Client: The target is a TIGR04338 family metallohydrolase from Tsukamurella, possibly just one domain of it.

Target sequence: MTALARDVQRAAVYRAEEMVRGLFEHAGAGRTVDVLGVPLTLPPEARFASVDAVQAYADRVLGPRAVRVRARAGAAGAHYERGPGGPVVAVPAGRDGAWALRELVILHELAHHVVAEQGADGAAHGPSFTRAFVDLAAQVMGPEVGLALRIVYTESGVAVG

Starting minibinder: MTREEKIRELVKGNPELERGFERFLEIFKENREELIKKYGSEEGVYRMAKIIFLIKLERLKRR

Computed backbone of the complex, before any changes:
């Protein structure tokens, strides 16, 4: 019987990920007078126009039928859950939730699936999760993205497994 | 050490990164209120700068 794990770094994880997304908003701008005057080049981040596009992406990253992607109401972000029909990633479908239909947000949810399939015990956003997300981002988007994520986690006090 | 001193020590010995840090300091001095507003505090501005220089330093180490 597995003991319930307290998700003590959840808020720090989400704050760190906001910072990472901010780096992509500045990448490729080409302006020396943006936030810091120091050039930083990162690979482009995919944006998704639909639930079907997210499903195709998840199939490419994890393999077909690894997770089912469905719409959710409201402006809330994406969410991973395991229900009676198996693993699901729920994504917002309306214009108010369009901010969440980007590659880093979706990969965060896919990393939850990776951890679940490994059978790892622990908090939802614990070291096993952050390790999985760093590795998945590096594999899918390139080593520079994995590096950026790891550094931002570390500088934010987030443990990475 | 101050946040400035910590980053200066971090980039010490790498002339390109040292020049980048001095450029950051000039940009911050010239745009102080705008950058503090954007990043929430002086601490927030230096935190983002430190992150960028850490990323650049780690890329050099992997070469």

Consultant: Every structure and binding change here is a computer model's prediction, not a measurement.

Client: What does F24→M + I51→L + L54→F do? On the target, F24 rests on L36, I51 on V152 and E155, and L54 on I151 and E155.

Consultant: It is predicted to bind far worse, so the starting design remains the incumbent, the best so far. M24 and L51 reach additional hydrophobic target residues, but positions 51 and 54 both leave E155, and the binder's I55 leaves A148 and I151. Packing against that target helix is probably disturbed.

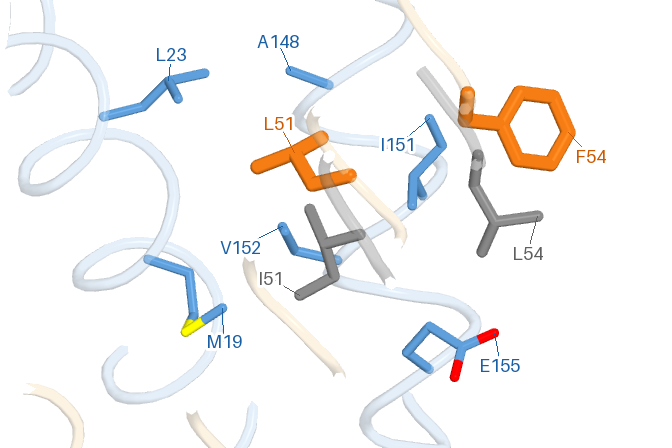
I51→L + L54→F near the target's L23, I151, V152 and E155, with old side chains gray, new ones orange and target residues blue. Dashes in these pictures mark polar contacts in a single prediction; only those that persist from model to model count as bonds in the text.

Client: And I27→M + R47→F + E58→D? I27 grazes the target's L36 and G37, R47 lies against its M19, and E58 against its L147.

Consultant: Predicted binding is about the same, and the incumbent stays. M27 settles on L36, F47 adds the target's E155, and D58 keeps L147. Either each mutation matters little or their effects cancel.

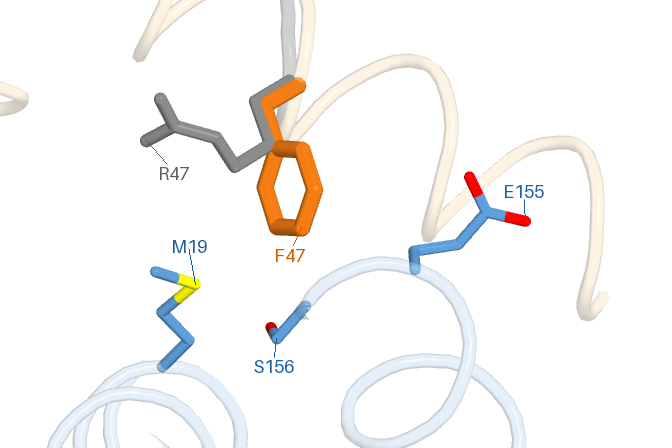
R47→F beside the target's M19, E155 and S156.

Client: What about K50→R? The lysine forms a salt bridge with the target's E155.

Consultant: It is expected neither to help nor to hurt, and isn't kept. Arginine makes the same bridge, so either positive side chain seems to serve.

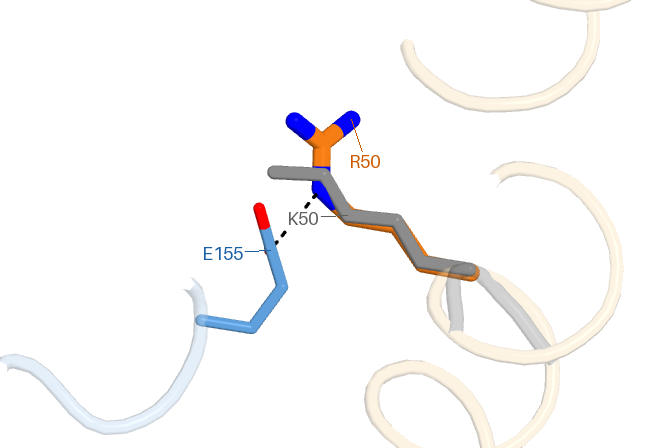
K50→R with the target's E155.

Client: How does V45→L + A49→Y + I52→M fare? V45 sits on the target's L36, A49 just brushes it, and I52 meets the target's V38.

Consultant: It underperforms badly in silico and is dropped. The model cannot place the binder reliably, leaving no contacts to interpret. Crowding near L36 is one guess, especially with tyrosine replacing alanine.

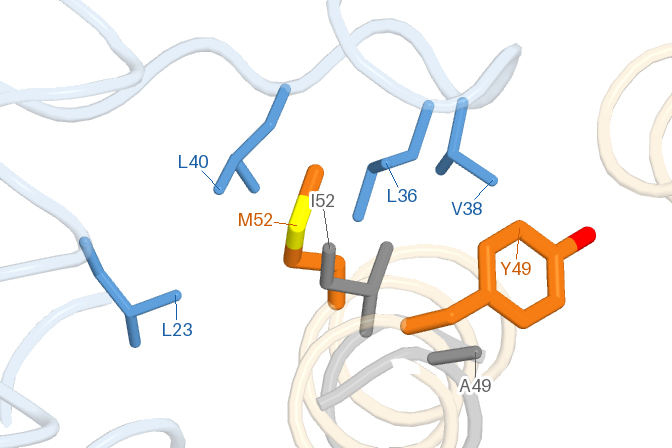
I52→M + A49→Y near the target's L23, L36, V38 and L40.

Client: Take Y39→D + E58→L + R59→H. Y39 skims the target's H26 and V35, and E58 touches its L147. R59 lies against the target's E144 and hydrogen-bonds to the backbone of its T41.

Consultant: Predicted binding is far weaker, so the incumbent holds. No trustworthy arrangement emerges here either. Histidine may lack arginine's reach, but the three mutations can't be separated.

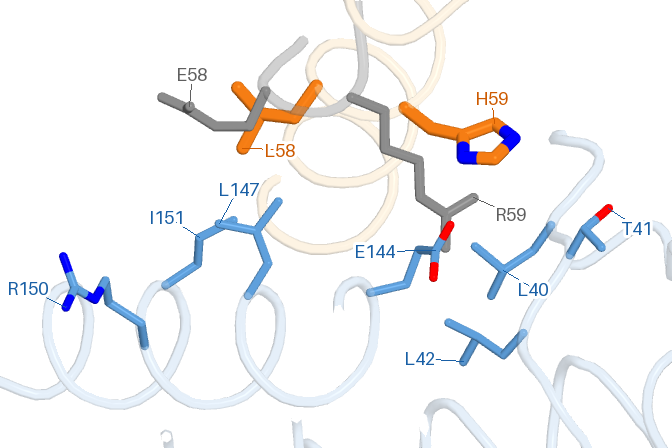
R59→H + E58→L near the target's T41, E144, L147 and I151.

Client: What comes of F24→R + L35→F + R59→N? F24 contacts the target's L36, L35 has no consistent partner, and R59 spans the target's T41 and E144.

Consultant: The set is expected to hurt and is rejected. R24 gains a salt bridge with the target's D34, while F35 only grazes the target and N59 loses both of arginine's partners. The binder's M48 and F53 also leave L36 and V38. The new bridge apparently cannot pay for those losses.

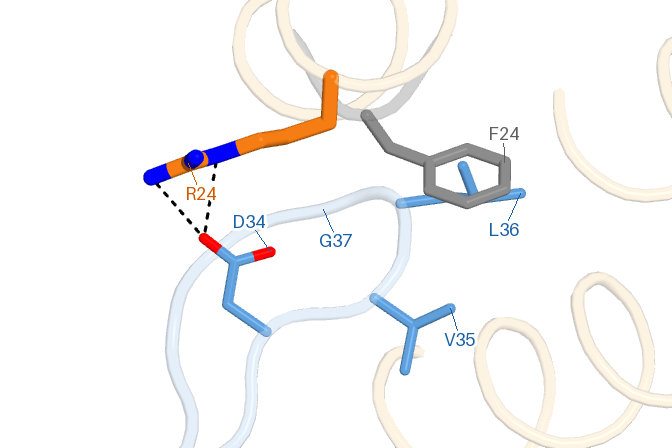
F24→R near the target's D34, L36 and G37, with the old binder superimposed on the new pose.

Client: And L54→F + E58→D? L54 lies across the target's I151 and E155, and E58 meets its L147.

Consultant: This pair is predicted to destabilize the complex severely, and is discarded. F54 keeps only I151, and D58 holds on to L147. The binder's I51, I55 and R59 lose the target's E155, I151 and E144, respectively. Since E58→D appeared in a neutral design and L54→F in another poor one, I suspect the ring is too bulky here.

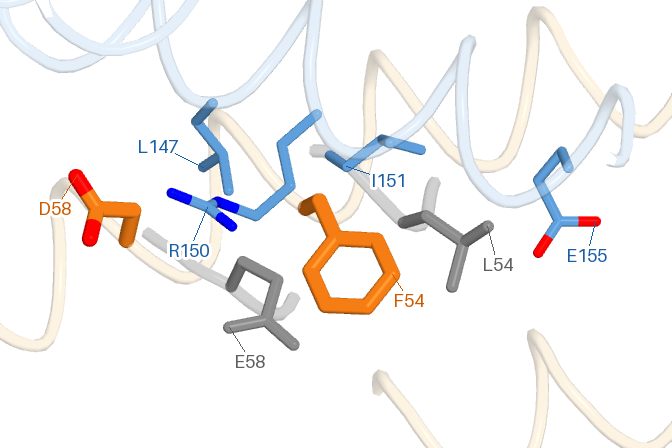
L54→F + E58→D beside the target's L147, I151 and E155.

Client: What about K38→F + V45→A + K56→E? K38 brushes the target's H26, and V45 touches its L36. K56 rests on the target's V38 and hydrogen-bonds to the backbone of its P39.

Consultant: The design is predicted to bind much worse and goes no further. Without a dependable pose, the cause is open. Glutamate cannot donate lysine's hydrogen bond and alanine offers less hydrophobic surface, but neither is tested alone.

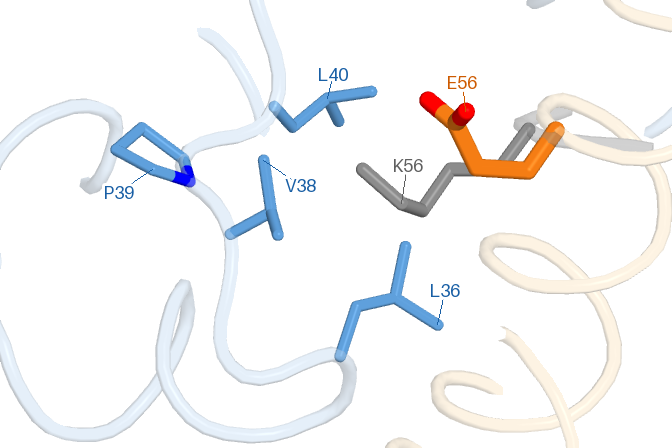
K56→E near the target's V38, P39 and L40.

Client: How about M48→L + R59→D? M48 nestles among the target's M19, L23 and L36, while R59 reaches its T41 and E144.

Consultant: It underperforms the incumbent in silico and is set aside. L48 trades the target's L23 for V35, and D59 merely grazes L147. Like asparagine, aspartate looks too short, and it brings negative charge toward the acidic E144. The leucine may contribute too.

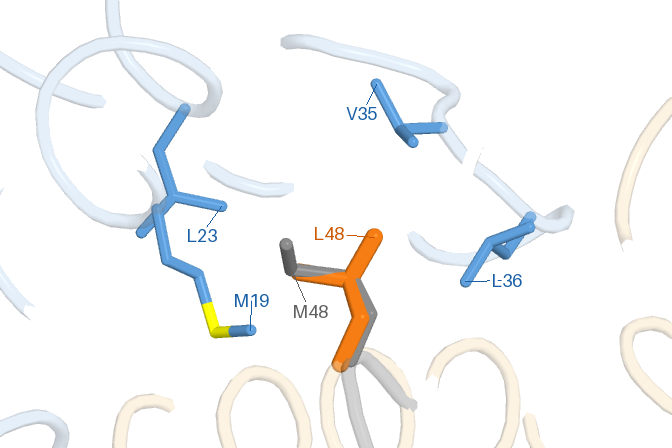
M48→L among the target's M19, L23, V35 and L36.

Client: And I27→M + K50→I + I52→R? On the target, I27 skims L36 and G37, K50 pairs with E155, and I52 sits on V38.

Consultant: Predicted binding is much weaker, so none is kept. M27 hardly engages, and I50 loses the salt bridge, although the binder's R3 and R47 now pair with E155. R52 hydrogen-bonds to the backbone of the target's L36, but puts a charge among hydrophobic side chains, which is probably costly. The binder's K56 also loses its hydrogen bond.

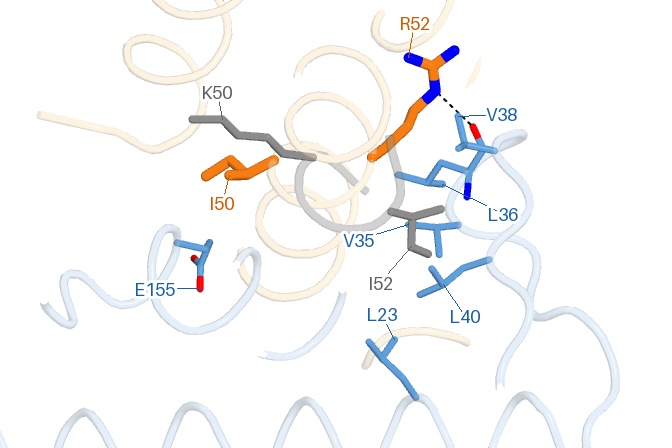
I52→R + K50→I with the target's V35, L36, V38 and E155.

Client: What does I27→Y do? The isoleucine makes only glancing contact with the target's L36 and G37.

Consultant: It is predicted to stabilize the complex, and this design becomes the incumbent. Y27 lies properly against both residues. As the only mutation, it earns the credit: the ring probably covers a stretch of loop that isoleucine could hardly reach, where glycine leaves the backbone open.

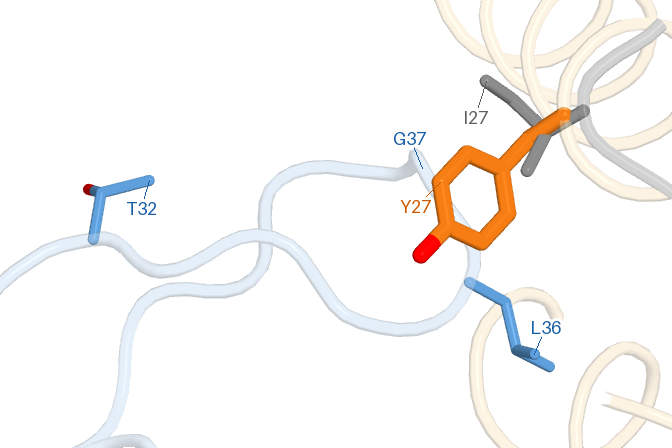
I27→Y beside the target's T32, L36 and G37.

Client: What about R47→F + K56→L? R47 touches the target's M19, while K56 has its V38 and the hydrogen bond to its P39.

Consultant: The pair outperforms the incumbent in silico, and both mutations join Y27. F47 covers M19 and the target's E155, while L56 gives up lysine's contacts for the target's L40. Hydrophobic packing seems to outweigh the lost hydrogen bond. R47→F's earlier neutral showing hints at L56, but that was in different company.

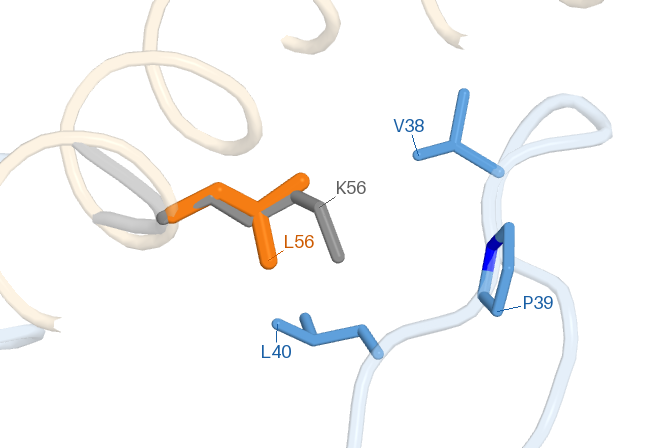
K56→L near the target's V38, P39 and L40.

Client: And F24→L + L35→T + L56→A? In this incumbent, F24 and L35 both touch the target's L36, and L56 touches its L40.

Consultant: Together they are expected to hurt, and the incumbent stands. L24 keeps L36 and adds the target's V38, but T35 nearly loses L36 and A56 has no lasting partner. All three side chains shrink, which plausibly leaves the hydrophobic patch less well covered.

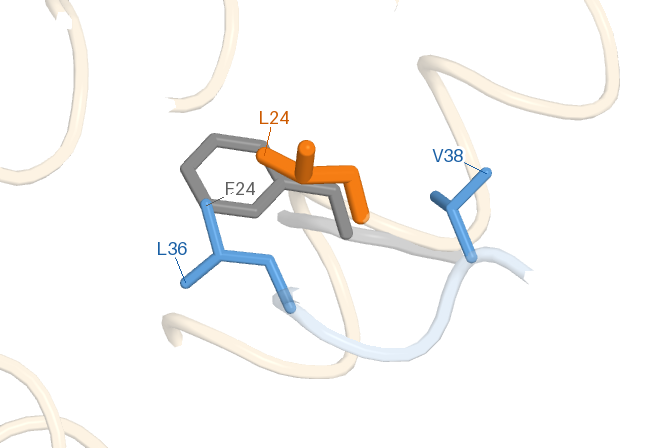
F24→L with the target's L36 and V38.

Client: How does V45→M + L56→I compare? V45 now only brushes the target's L36, and L56 rests on its L40.

Consultant: It is predicted to bind worse and isn't adopted. M45 reaches L36, but I56 only skims the target's strand from V38 to L40, and the binder's K50 loses packing against E155. Isoleucine branches nearer the backbone than leucine, so shape may matter as well as hydrophobicity.

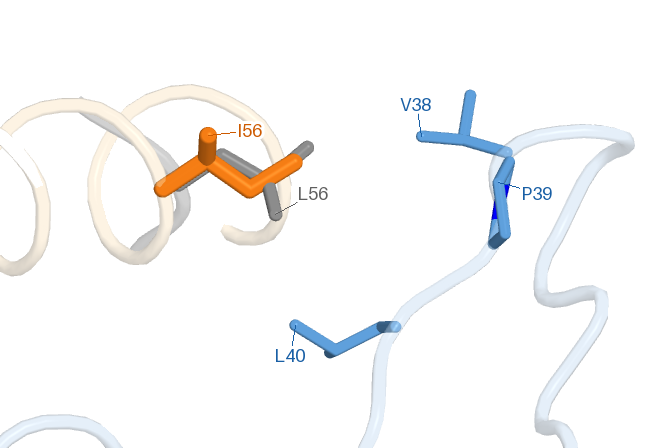
L56→I beside the target's V38, P39 and L40.

Client: What of G20→N + I52→L + R59→M? G20 grazes the target's V38, and I52 now touches its V35, L36 and V38. R59 forms a salt bridge with the target's E144.

Consultant: Predicted binding is stronger, and all three carry forward into a new incumbent. N20 meets V38, L52 exchanges L36 for the target's L40, and M59 lies against L40 and E144. Methionine keeps a reach that histidine, asparagine and aspartate probably lack, suggesting length matters more than charge at 59. No single mutation can claim the gain, though.

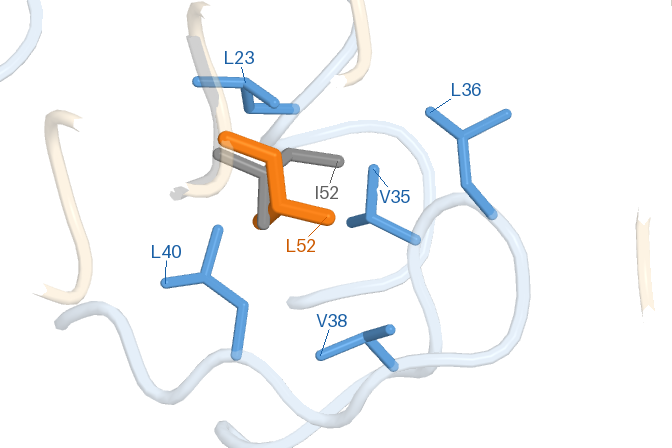
I52→L among the target's V35, L36, V38 and L40.

Client: And E26→K? E26 has no regular contact with the target.

Consultant: Predicted binding is essentially unchanged, so E26 stays. Lysine finds no partner either, which probably explains why reversing the charge matters so little.

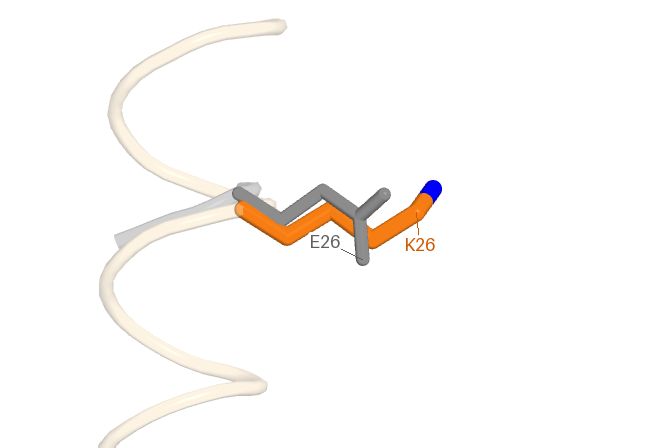
E26→K, with no target residue near enough to draw.

Client: What happens with F47→N + I51→G? F47 covers the target's M19 and E155, and I51 its V152 and E155.

Consultant: They are predicted to destabilize the complex sharply and are rejected. N47 and G51 hardly reach the target, the binder's K50 and L54 lose E155, and its M48 leaves L36. Glycine likely opens a cavity in the interface and may also loosen the binder's helix.

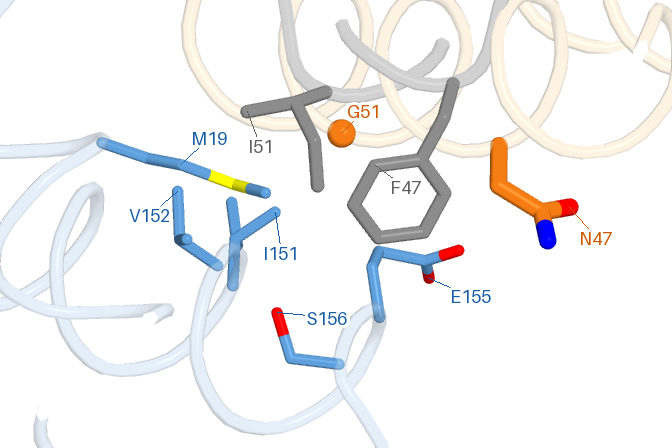
I51→G + F47→N near the target's M19, I151, V152 and E155.

Client: What about R23→K? R23 hydrogen-bonds to the backbone of the target's G37.

Consultant: It performs about equally in silico, and R23 is retained. Lysine only brushes G37, so that hydrogen bond seems to contribute little.

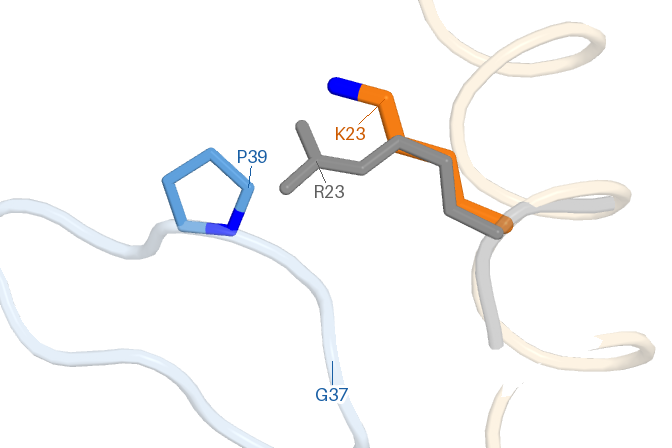
R23→K near the target's G37 and P39.

Client: Which design comes out best overall?

Consultant: The one carrying G20→N + I27→Y + R47→F + I52→L + K56→L + R59→M. It is predicted to bind far better than the start, with a confidently modelled interface.

Final sequence: MTREEKIRELVKGNPELERNFERFLEYFKENREELIKKYGSEEGVYFMAKILFLILLEMLKRR

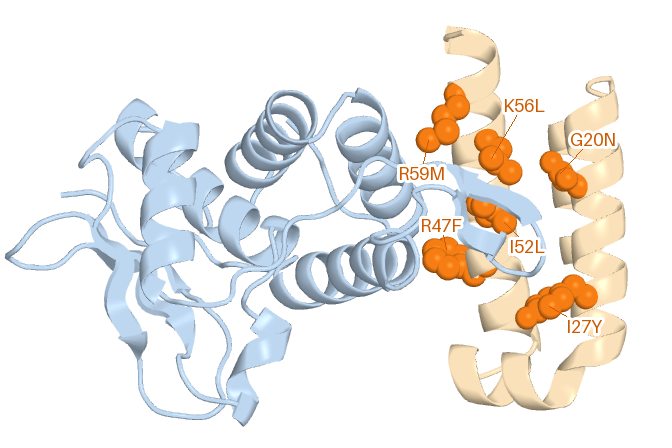
The whole final complex, with the target pale blue, the binder pale orange and side chains that differ from the start as orange spheres.

Client: So what does this target want from a binder?

Consultant: The predictions favor well-fitted hydrophobic packing on two neighboring surfaces. One is the target's loop and strand from V35 to L40. The binder's second helix covers it with N20, F24, Y27, L35 and Y39, and tyrosine at 27 is the one gain shown in isolation. From the third helix, it favors leucine at 52 and a long side chain such as methionine at 59. Leucine also appears preferable at 56, although its contact with L40 does not persist in the final model.

The other surface is helical, comprising the target's M19, L23 and the stretch from E144 to E155. There the predictions favor the binder's F47 and M48, aliphatic I51, L54 and I55, and lysine or arginine at 50 to pair with E155. The charge at 26 and the hydrogen bond from 23 seem to matter little.

They disfavor phenylalanine at 54, glycine at 51, arginine at 52, short polar residues at 59 and trimming the side chains around the target's L36 and L40. Those warnings come from grouped mutations, so they remain inferences. In these models, a new salt bridge does not rescue a design that loses hydrophobic packing.